# A nanobody against the plasmid maintenance system killer protein

Target sequence: MTKDKDKLYFRVEYDSGTKVVWGKAVERQLARLPAQICEKLQAWATDVRLIGIREARRRPGYHDEPLHGQRQGQRSVRLSRSYRAIYLEHESGTVLVEVIEVNKHGY

Starting nanobody sequence: QVQLVESGGGLVQPRGSLRLSCAASGFTSTIRFVSWYRQAPGKEREMVSTIDPDDGDTNYSDSVKGRFTISRDNAKNTVYLHMNSLKPEDTAVYYCNAFTLFGVPWGQGTQVTVSS

Backbone model:
């Protein structure tokens, strides 16, 4: 059970750390996207699960920013030059990814 | 952790058919969807087809629609890519990967060569 510290680390943090979740609609989007987008989403989610959303926001390259207007209360995180994830933080502390979309700014 | 092993590649004539297999082992209950990608010499790896093994929902790139069919056998933890009407431009190393609860593992690949 303890031979692979990375696997044990993920198991413990996933069970007791910050939850990052998404529904079937997001999974269907991911199934149509380049594999690197799927990998980037999982890398970001792993960071959030291990160190929390506040610390994850500080990491370079995520470009995590609040959204406004009709999307007040949501945030975006960059997955690549082409794609971002839109998410919200539930009052329980759970992070819900709501949609993957094309970056409008073309980073 | 999930391990994936592709098989079924080989040399095939144009307009021929071939079936690839992607056998999964380990924590297979964590798999959300399985995809086939391919990489031709000098090109970037591109998506070919994807399947959700739970509800059977499928997705295909435009380049293979109508010619390739993805399917699954959940009892064997195996996903298949049935390739028909093969063309020289389908020549590539074919890889499967899985989107799981904890990561995106890849298989080692299987070579498909369509003679010209």
């Amino acid at each position: 059970m303890t031979k692979d510290k990375d696997k044990l680390y993920f198991r413990v943090e996933y069970d007791s750390g910050t939850k990052v979740v998404w529904g079937k609609a997001v999974e269907r989007q991911l199934a149509r996207l380049p594999a690197q987008i799927c990998e980037k989403l999982q890398a970001w989610a792993t960071d959030v699960r291990l160190i929390g959303i506040r610390e994850a926001r500080r990491r370079p390259g995520y470009h995590d920013e609040p959204l406004h207007g009709q999307r007040q209360g949501q945030r975006s995180v960059r997955l690549s030059r082409s794609y971002r994830a839109i998410y919200l933080e539930h009052e329980s502390g759970t992070v819900l990814v709501e949609v993957i979309e094309v970056n409008k700014h073309g980073y | 952790q999930v391990q994936l092993v592709e098989s079924g590649g080989g040399l095939v004539q144009p307009r021929g058919s071939l079936r690839l297999s992607c056998a999964a082992s380990g924590f297979t209950s964590t798999i959300r969807f399985v995809s086939w990608y391919r990489q031709a010499p000098g090109k970037e790896r591109e998506m070919v087809s994807t399947i959700d093994p739970d509800d059977g929902d499928t997705n295909y790139s435009d380049s293979v629609k109508g010619r390739f069919t993805i399917s699954r056998d959940n009892a064997k933890n195996t996903v298949y890519l049935h390739m028909n009407s093969l063309k020289p431009e389908d020549t590539a190393v074919y890889y499967c990967n899985a989107f799981t609860l904890f990561g995106v593992p890849w298989g080692q690949g299987t070579q498909v060569t369509v003679s010209s």

The site on the killer protein is mostly helical. Target Lys24, Glu27, Arg28 and Arg32 form a charged stretch that faces the nanobody's first two binding loops, CDR1 and CDR2. Target Trp22, Leu30, Cys38 and Gln42 form a largely nonpolar patch under CDR3, while Ala35 and Glu39 meet the nanobody's framework.

The nanobody is a single antibody domain of 116 residues. Both chains are numbered sequentially, without an antibody numbering scheme. Each candidate is built from the best design so far and compared with it. All structures and effects on binding described here are computed estimates that have not been tested by experiment.

## CDR3 and the edge of CDR2

The first candidate has leucine in place of both Thr100 and Phe102 in CDR3. The backbone of Thr100 hydrogen-bonds to target Gln42, which Phe102 only grazes. The modelled interface deteriorates sharply, and no reliable binding pose emerges. Leucine could make the same backbone bond, so a change in loop shape is a possible cause, though either replacement could be responsible.

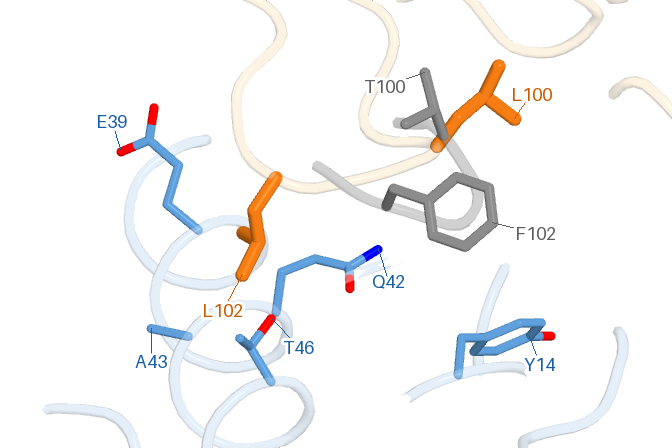
Leucines at 100 and 102, overlaid on the earlier pose near target Glu39, Gln42 and Thr46, with old side chains in gray, new ones in orange and target residues in blue. Throughout, dashed lines are the polar contacts of just the one model drawn; only those that persist from model to model count as bonds in the text.

Next comes phenylalanine in place of CDR3's Leu101, which brushes target Gln42 and Arg49. This is predicted to be harmless but brings no gain, so Leu101 stays. Phe101 hydrogen-bonds to Arg49 through its backbone. The ring finds no steady packing partner, which may be why it adds nothing.

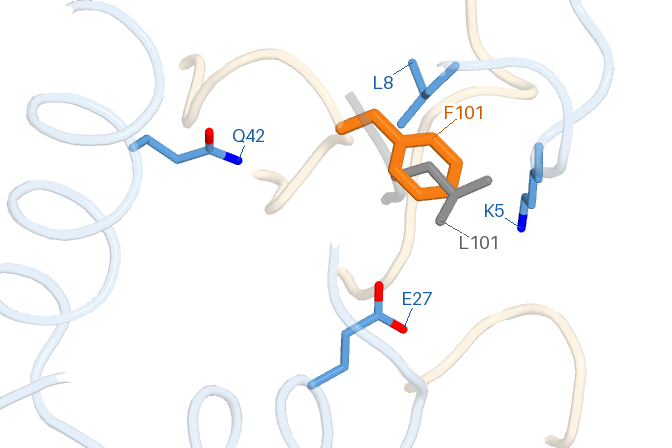
Phenylalanine in place of Leu101, with target Lys5, Leu8, Glu27 and Gln42.

Another candidate has methionine in place of Phe99, the CDR3 residue resting against target Trp22, Leu30, Cys38 and Gln42. By the model, it is far less likely to bind, and its position on the target becomes uncertain. Methionine is also hydrophobic, so the patch probably needs the breadth and rigidity of a ring as well.

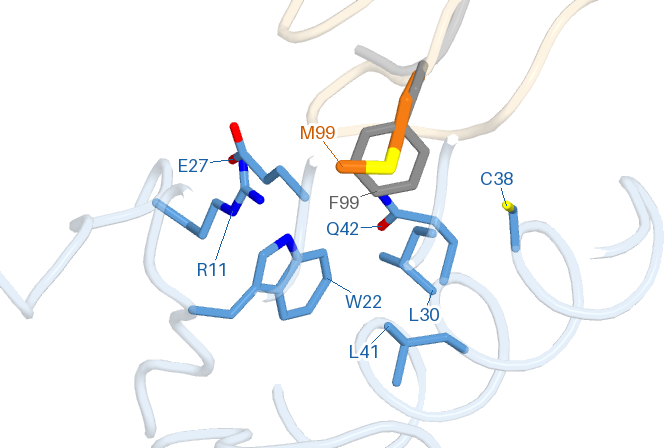
Methionine in place of Phe99, among target Trp22, Leu30, Cys38, Leu41 and Gln42.

Aspartate in place of Asn59 is paired with isoleucine in place of Phe102. Asn59, in CDR2, lies against target Arg32, while Phe102 skims target Gln42. The pair is predicted to be tolerated, without an advantage, and is not kept. Asp59 forms a salt bridge with target Arg32, Ile102 makes only glancing contacts, and framework Tyr37 gains a hydrogen bond to the backbone of target Leu33. An exposed salt bridge may barely repay the cost of displacing water.

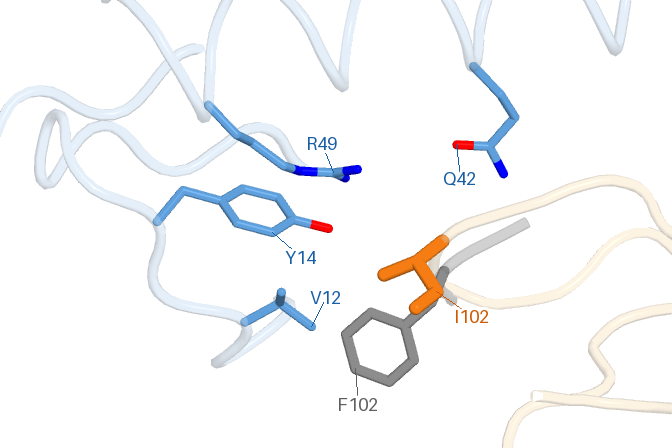
Isoleucine in place of Phe102, with target Tyr14, Gln42 and Arg49.

Aspartate in place of Asn59, beside target Arg32, returns with arginine in place of Phe99 on the Trp22 patch. This combination is predicted to be severely damaging and yields no dependable pose. Since Asp59 is tolerated in the previous candidate, suspicion falls on Arg99, which would push a charge into nonpolar surroundings.

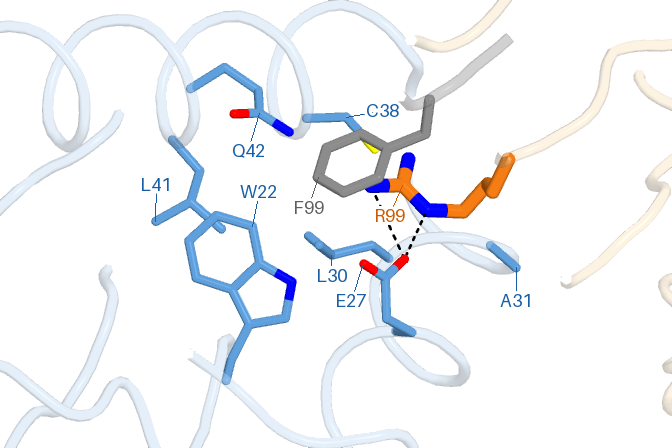
Arginine in place of Phe99, near target Trp22, Leu30, Cys38 and Gln42.

## The charged stretch opposite CDR1 and CDR2

Glutamine in place of Asp55 comes with valine in place of Phe102. Asp55 makes a salt bridge from CDR2 to target Arg28, whereas Phe102 has only its light touch on target Gln42. The modelled interface deteriorates badly, leaving no settled pose. With the similar isoleucine tolerated at 102, the missing charge at 55 is the likelier cause, although it is not isolated.

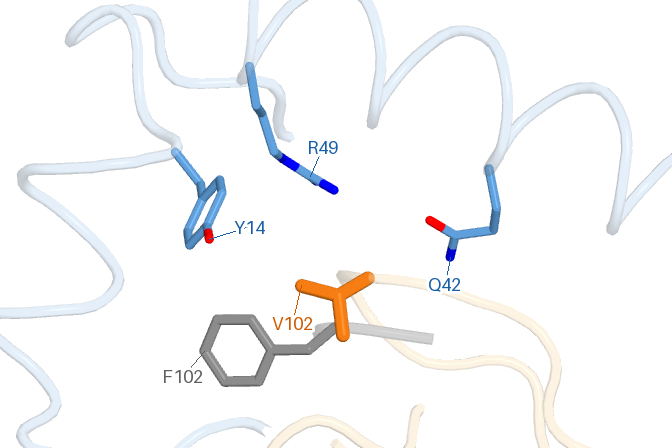
Valine in place of Phe102, with target Tyr14, Gln42 and Arg49.

The next replacements are tyrosine in place of the nanobody's Arg32 and glutamate in place of Asp52. This CDR1 arginine lies along target Glu27 and forms a salt bridge with it, while Asp52 in CDR2 pairs with target Lys24. The model finds binding much less likely and cannot place the nanobody with confidence. Tyrosine removes a positive charge and glutamate lengthens the acidic side chain, and either might disturb the fit.

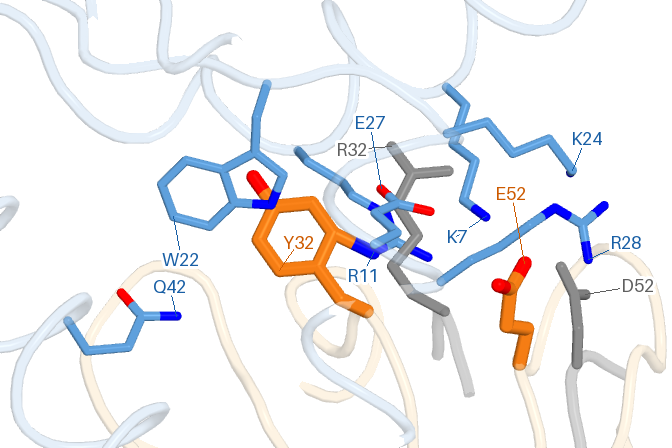
Tyrosine in place of nanobody Arg32 and glutamate in place of Asp52, near target Lys24, Glu27 and Arg28.

A single replacement follows: lysine in place of the nanobody's Arg32, the salt-bridge partner of target Glu27. The modelled interface improves, making this the best design so far. Lys32 still lies against Glu27, but without the salt bridge. Nanobody Phe33 also stops packing against Glu27, as does Thr50 against target Ala31. These losses do not explain the gain, though a slimmer positive side chain may sit more easily here.

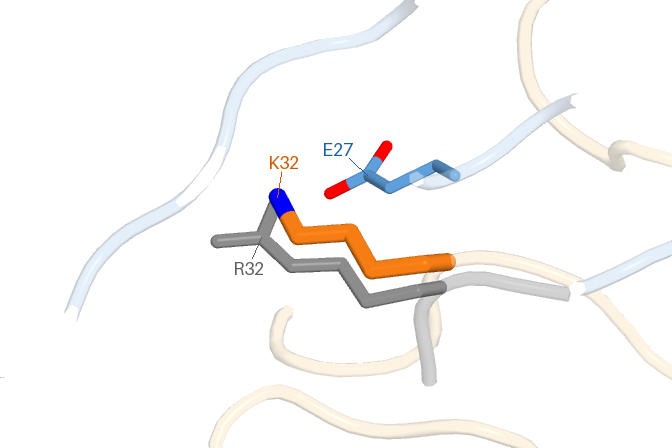
Lysine in place of nanobody Arg32, beside target Glu27.

Within CDR1, serine in place of the new Lys32 is combined with isoleucine in place of Val34. Lys32 leans on target Glu27, and Val34 has no lasting contact with the target. The result is predicted to be very harmful, with no trustworthy pose. Serine has neither the reach nor the charge of lysine, which plausibly matters more than the small change at 34.

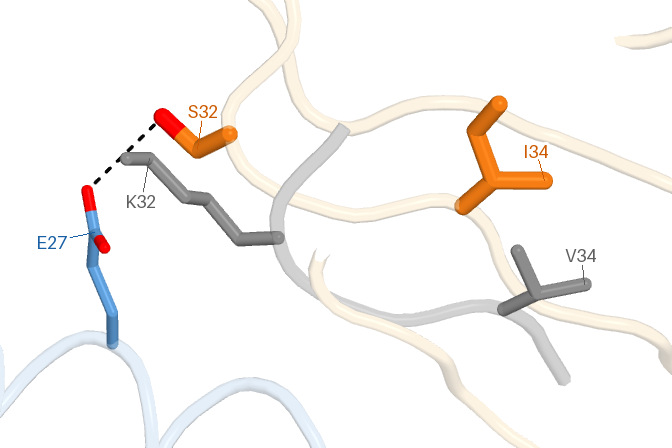
Serine in place of Lys32 and isoleucine in place of Val34, with target Glu27.

Another candidate has aspartate in place of Lys32 and histidine in place of Asp55, altering the partners of target Glu27 and Arg28 respectively. It is far less likely to bind, by the model, and has no well-defined pose. Asp32 would set one negative charge against another, and histidine cannot supply the negative charge that pairs with Arg28. Both may contribute.

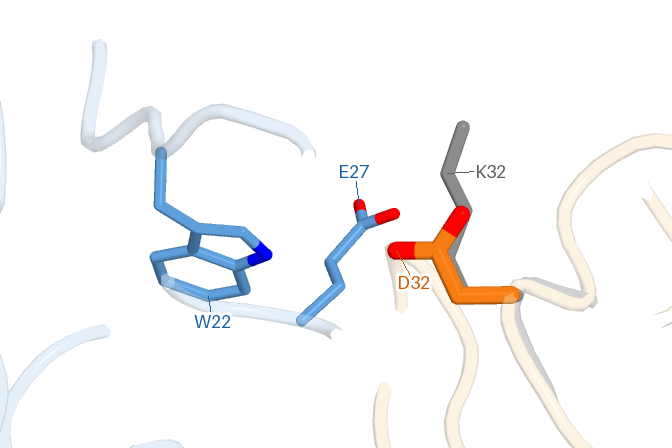
Aspartate in place of Lys32, overlaid on the earlier pose near target Trp22 and Glu27.

## CDR3 and the contacts with target Arg28 and Arg32

Arginine in place of Leu101 is tried alone. In the best design so far, the backbone of Leu101 hydrogen-bonds to target Arg49. The replacement is predicted to be damaging. Arg101 only brushes Gln42 and Arg49, and the backbone bond is gone, although nanobody Phe33 and Thr50 regain their packing against target Glu27 and Ala31. The lost bond may count against it in this version of the loop.

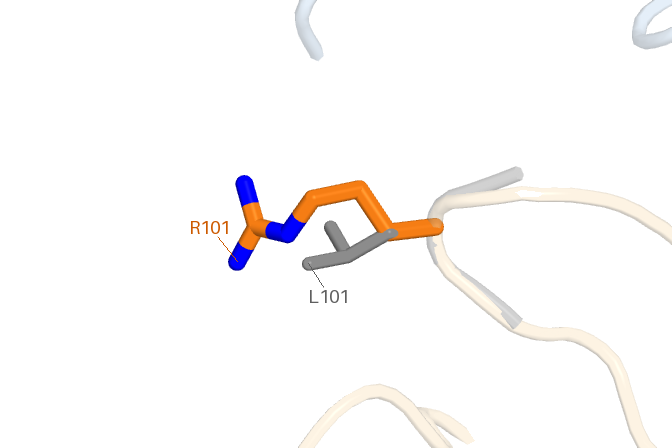
Arginine in place of Leu101, with no target residue near enough to draw.

Tyrosine in place of Asp55 accompanies valine in place of Phe99, changing both a salt bridge to target Arg28 and the ring on the Trp22 patch. The modelled interface deteriorates greatly, and no convincing pose is found. Tyrosine is uncharged and valine is probably too short to cover the patch, so either could account for this.

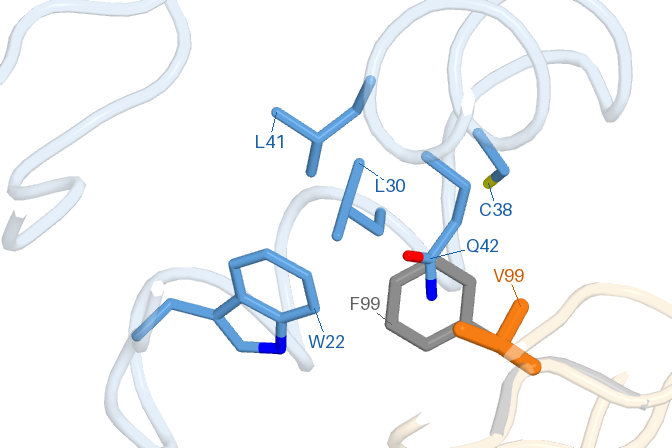
Valine in place of Phe99, overlaid on the earlier pose among target Trp22, Leu30, Cys38 and Gln42.

In CDR2, isoleucine in place of Asp57 is paired with threonine in place of Asn59. Asp57 has a salt bridge to target Arg28, and Asn59 now both touches and hydrogen-bonds to target Arg32. The pair is predicted to be harmful. Both new side chains merely graze these arginines, and CDR3 loses the bond from Leu101 to target Arg49 and the packing of Val104 against target Gln42. Small gains at nanobody Tyr37 and Thr50 apparently cannot make up for the lost polar contacts.

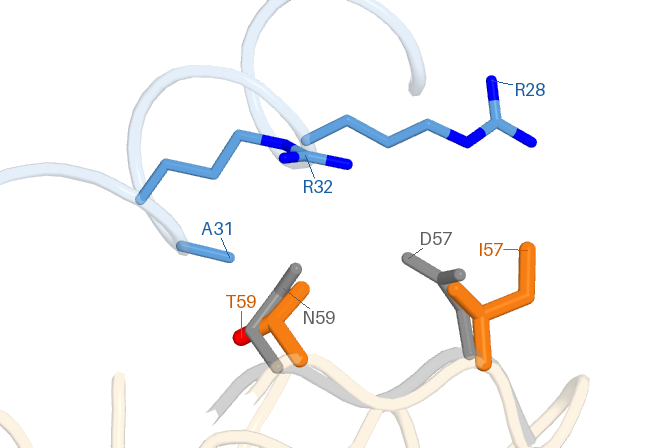
Isoleucine in place of Asp57 and threonine in place of Asn59, with target Arg28, Ala31 and Arg32.

The same partners of target Arg28 and Arg32 change again, with asparagine in place of Asp57 and lysine in place of Asn59. The model rates binding as much less likely and gives no reliable pose. Removing an acid and adding a base beside these arginines probably turns attraction into repulsion.

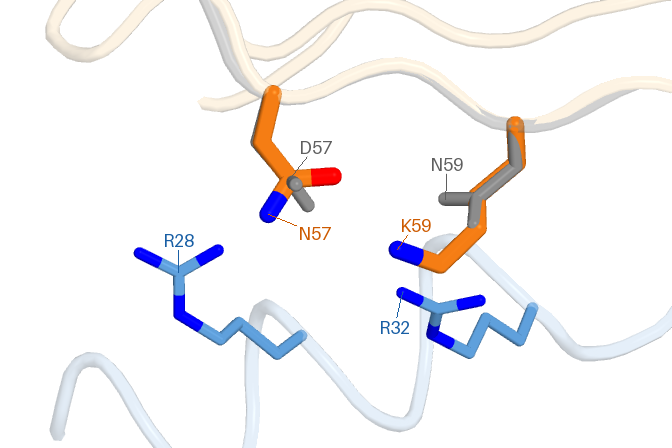
Asparagine in place of Asp57 and lysine in place of Asn59, overlaid on the earlier pose by target Arg28 and Arg32.

Back in CDR3, lysine in place of Phe99 comes with leucine in place of Gly103. Phe99 covers the target's nonpolar patch, while Gly103 only skims Gln42. Together they are predicted to be highly damaging, and the pose becomes uncertain. Losing the ring could be enough, as the methionine candidate suggests, so little can be said about Leu103.

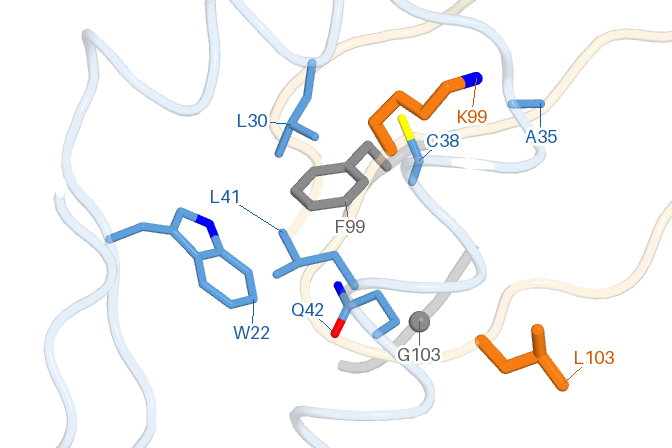
Lysine in place of Phe99 and leucine in place of Gly103, overlaid on the earlier pose near target Trp22, Leu30 and Gln42.

Arginine in place of Leu101 reappears, now with asparagine in place of Gly103. The old residues provide the backbone bond to target Arg49 and a light touch on target Gln42. This pair is predicted to be advantageous, and both replacements enter the best design so far. Arg101 grazes target Trp22, Gln42 and Arg49, Asn103 grazes Gln42, and nanobody Thr50 again packs against target Ala31. Because Arg101 alone is unfavorable in the model, Asn103 makes the difference, by itself or together with the arginine. The contacts do not show how, but replacing a flexible glycine may steady the loop.

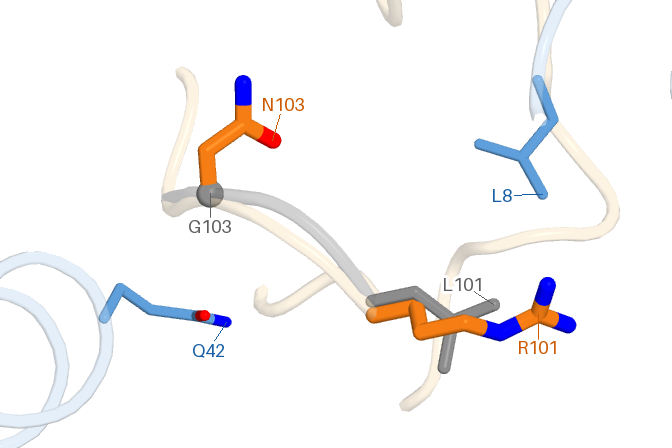
Arginine in place of Leu101 and asparagine in place of Gly103, near target Leu8 and Gln42, with the old binder overlaid on the new pose.

## Around target Ala31 and Ala35

Isoleucine in place of Val34 is now joined by serine in place of Thr50. Val34 makes no steady contact, and Thr50, in CDR2, rests against target Ala31. The modelled interface improves, and this candidate becomes the best design so far. Ser50 keeps that packing and adds a hydrogen bond to the Ala31 backbone. Nanobody Tyr37 gains a bond to the backbone of target Leu33 and settles against target Pro34. Ile34 stays off the target. The smaller serine may allow a closer approach, though the two effects cannot be separated. Ile34's presence here also points to Ser32 as the problem in their earlier pairing.

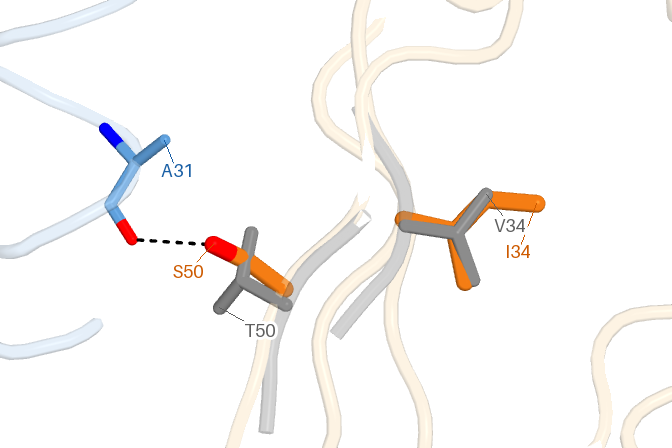
Serine in place of Thr50 and isoleucine in place of Val34, with target Ala31.

Leucine in place of Asp52 is combined with threonine in place of Asn97. Asp52 forms the salt bridge to target Lys24, and Asn97, in CDR3, only brushes target Ala35. The replacements are predicted to be tolerated, with no clear benefit, and are not carried forward. Leu52 lies against target Glu27, Arg28 and Ala31, while Thr97 has no steady contact. The new packing may offset the lost salt bridge.

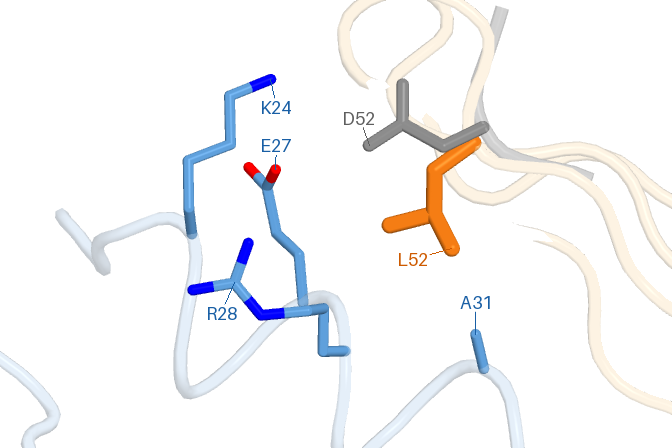
Leucine in place of Asp52, with target Lys24, Glu27, Arg28 and Ala31.

## The resulting design

The best design overall carries Lys32, Ile34, Ser50, Arg101 and Asn103. By the model, it is far more likely to bind than the starting nanobody, and its interface is predicted with confidence.

Final nanobody sequence: QVQLVESGGGLVQPRGSLRLSCAASGFTSTIKFISWYRQAPGKEREMVSSIDPDDGDTNYSDSVKGRFTISRDNAKNTVYLHMNSLKPEDTAVYYCNAFTRFNVPWGQGTQVTVSS

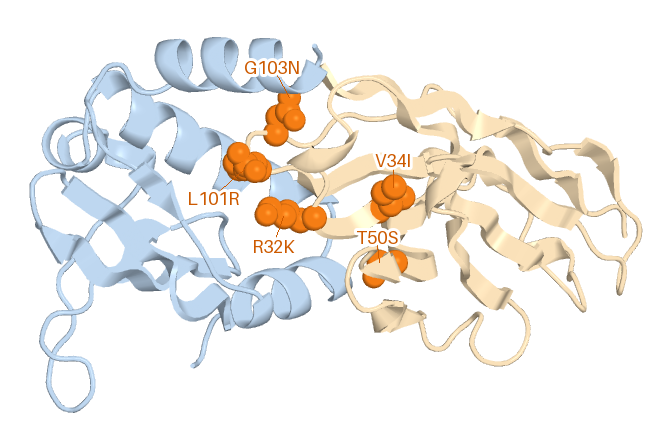
The final complex, with the target in pale blue, the nanobody in pale orange and the side chains that differ from the start as orange spheres.

## What this target wants from a binder

The predictions favor phenylalanine at nanobody position 99, covering target Trp22, Leu30, Cys38 and Gln42. Every candidate with a smaller, more flexible or charged residue there fares much worse.

Along the charged stretch, they favor a long positive side chain at 32 against target Glu27, with lysine ahead of arginine. Aspartates at 55 and 57 suit target Arg28, and asparagine or aspartate at 59 suits target Arg32, although this evidence comes from paired replacements. Position 52 appears able to trade its salt bridge to target Lys24 for leucine packing.

A small hydroxyl side chain at 50 suits the backbone of target Ala31, with Ser50 favored in combination with Ile34. The modelled interface also rests on nanobody Phe33 against target Glu27, Leu30 and Ala31, Tyr37 along target Leu33 to Ala35, and Val104 and Trp106 around target Glu39, none of which is varied here. The backbone of Thr100 holds target Gln42, and Arg101 is favored only alongside Asn103.

The predictions argue against giving up the ring at 99, putting a short or acidic residue at 32, and removing acids or adding positive charge opposite target Arg28 and Arg32.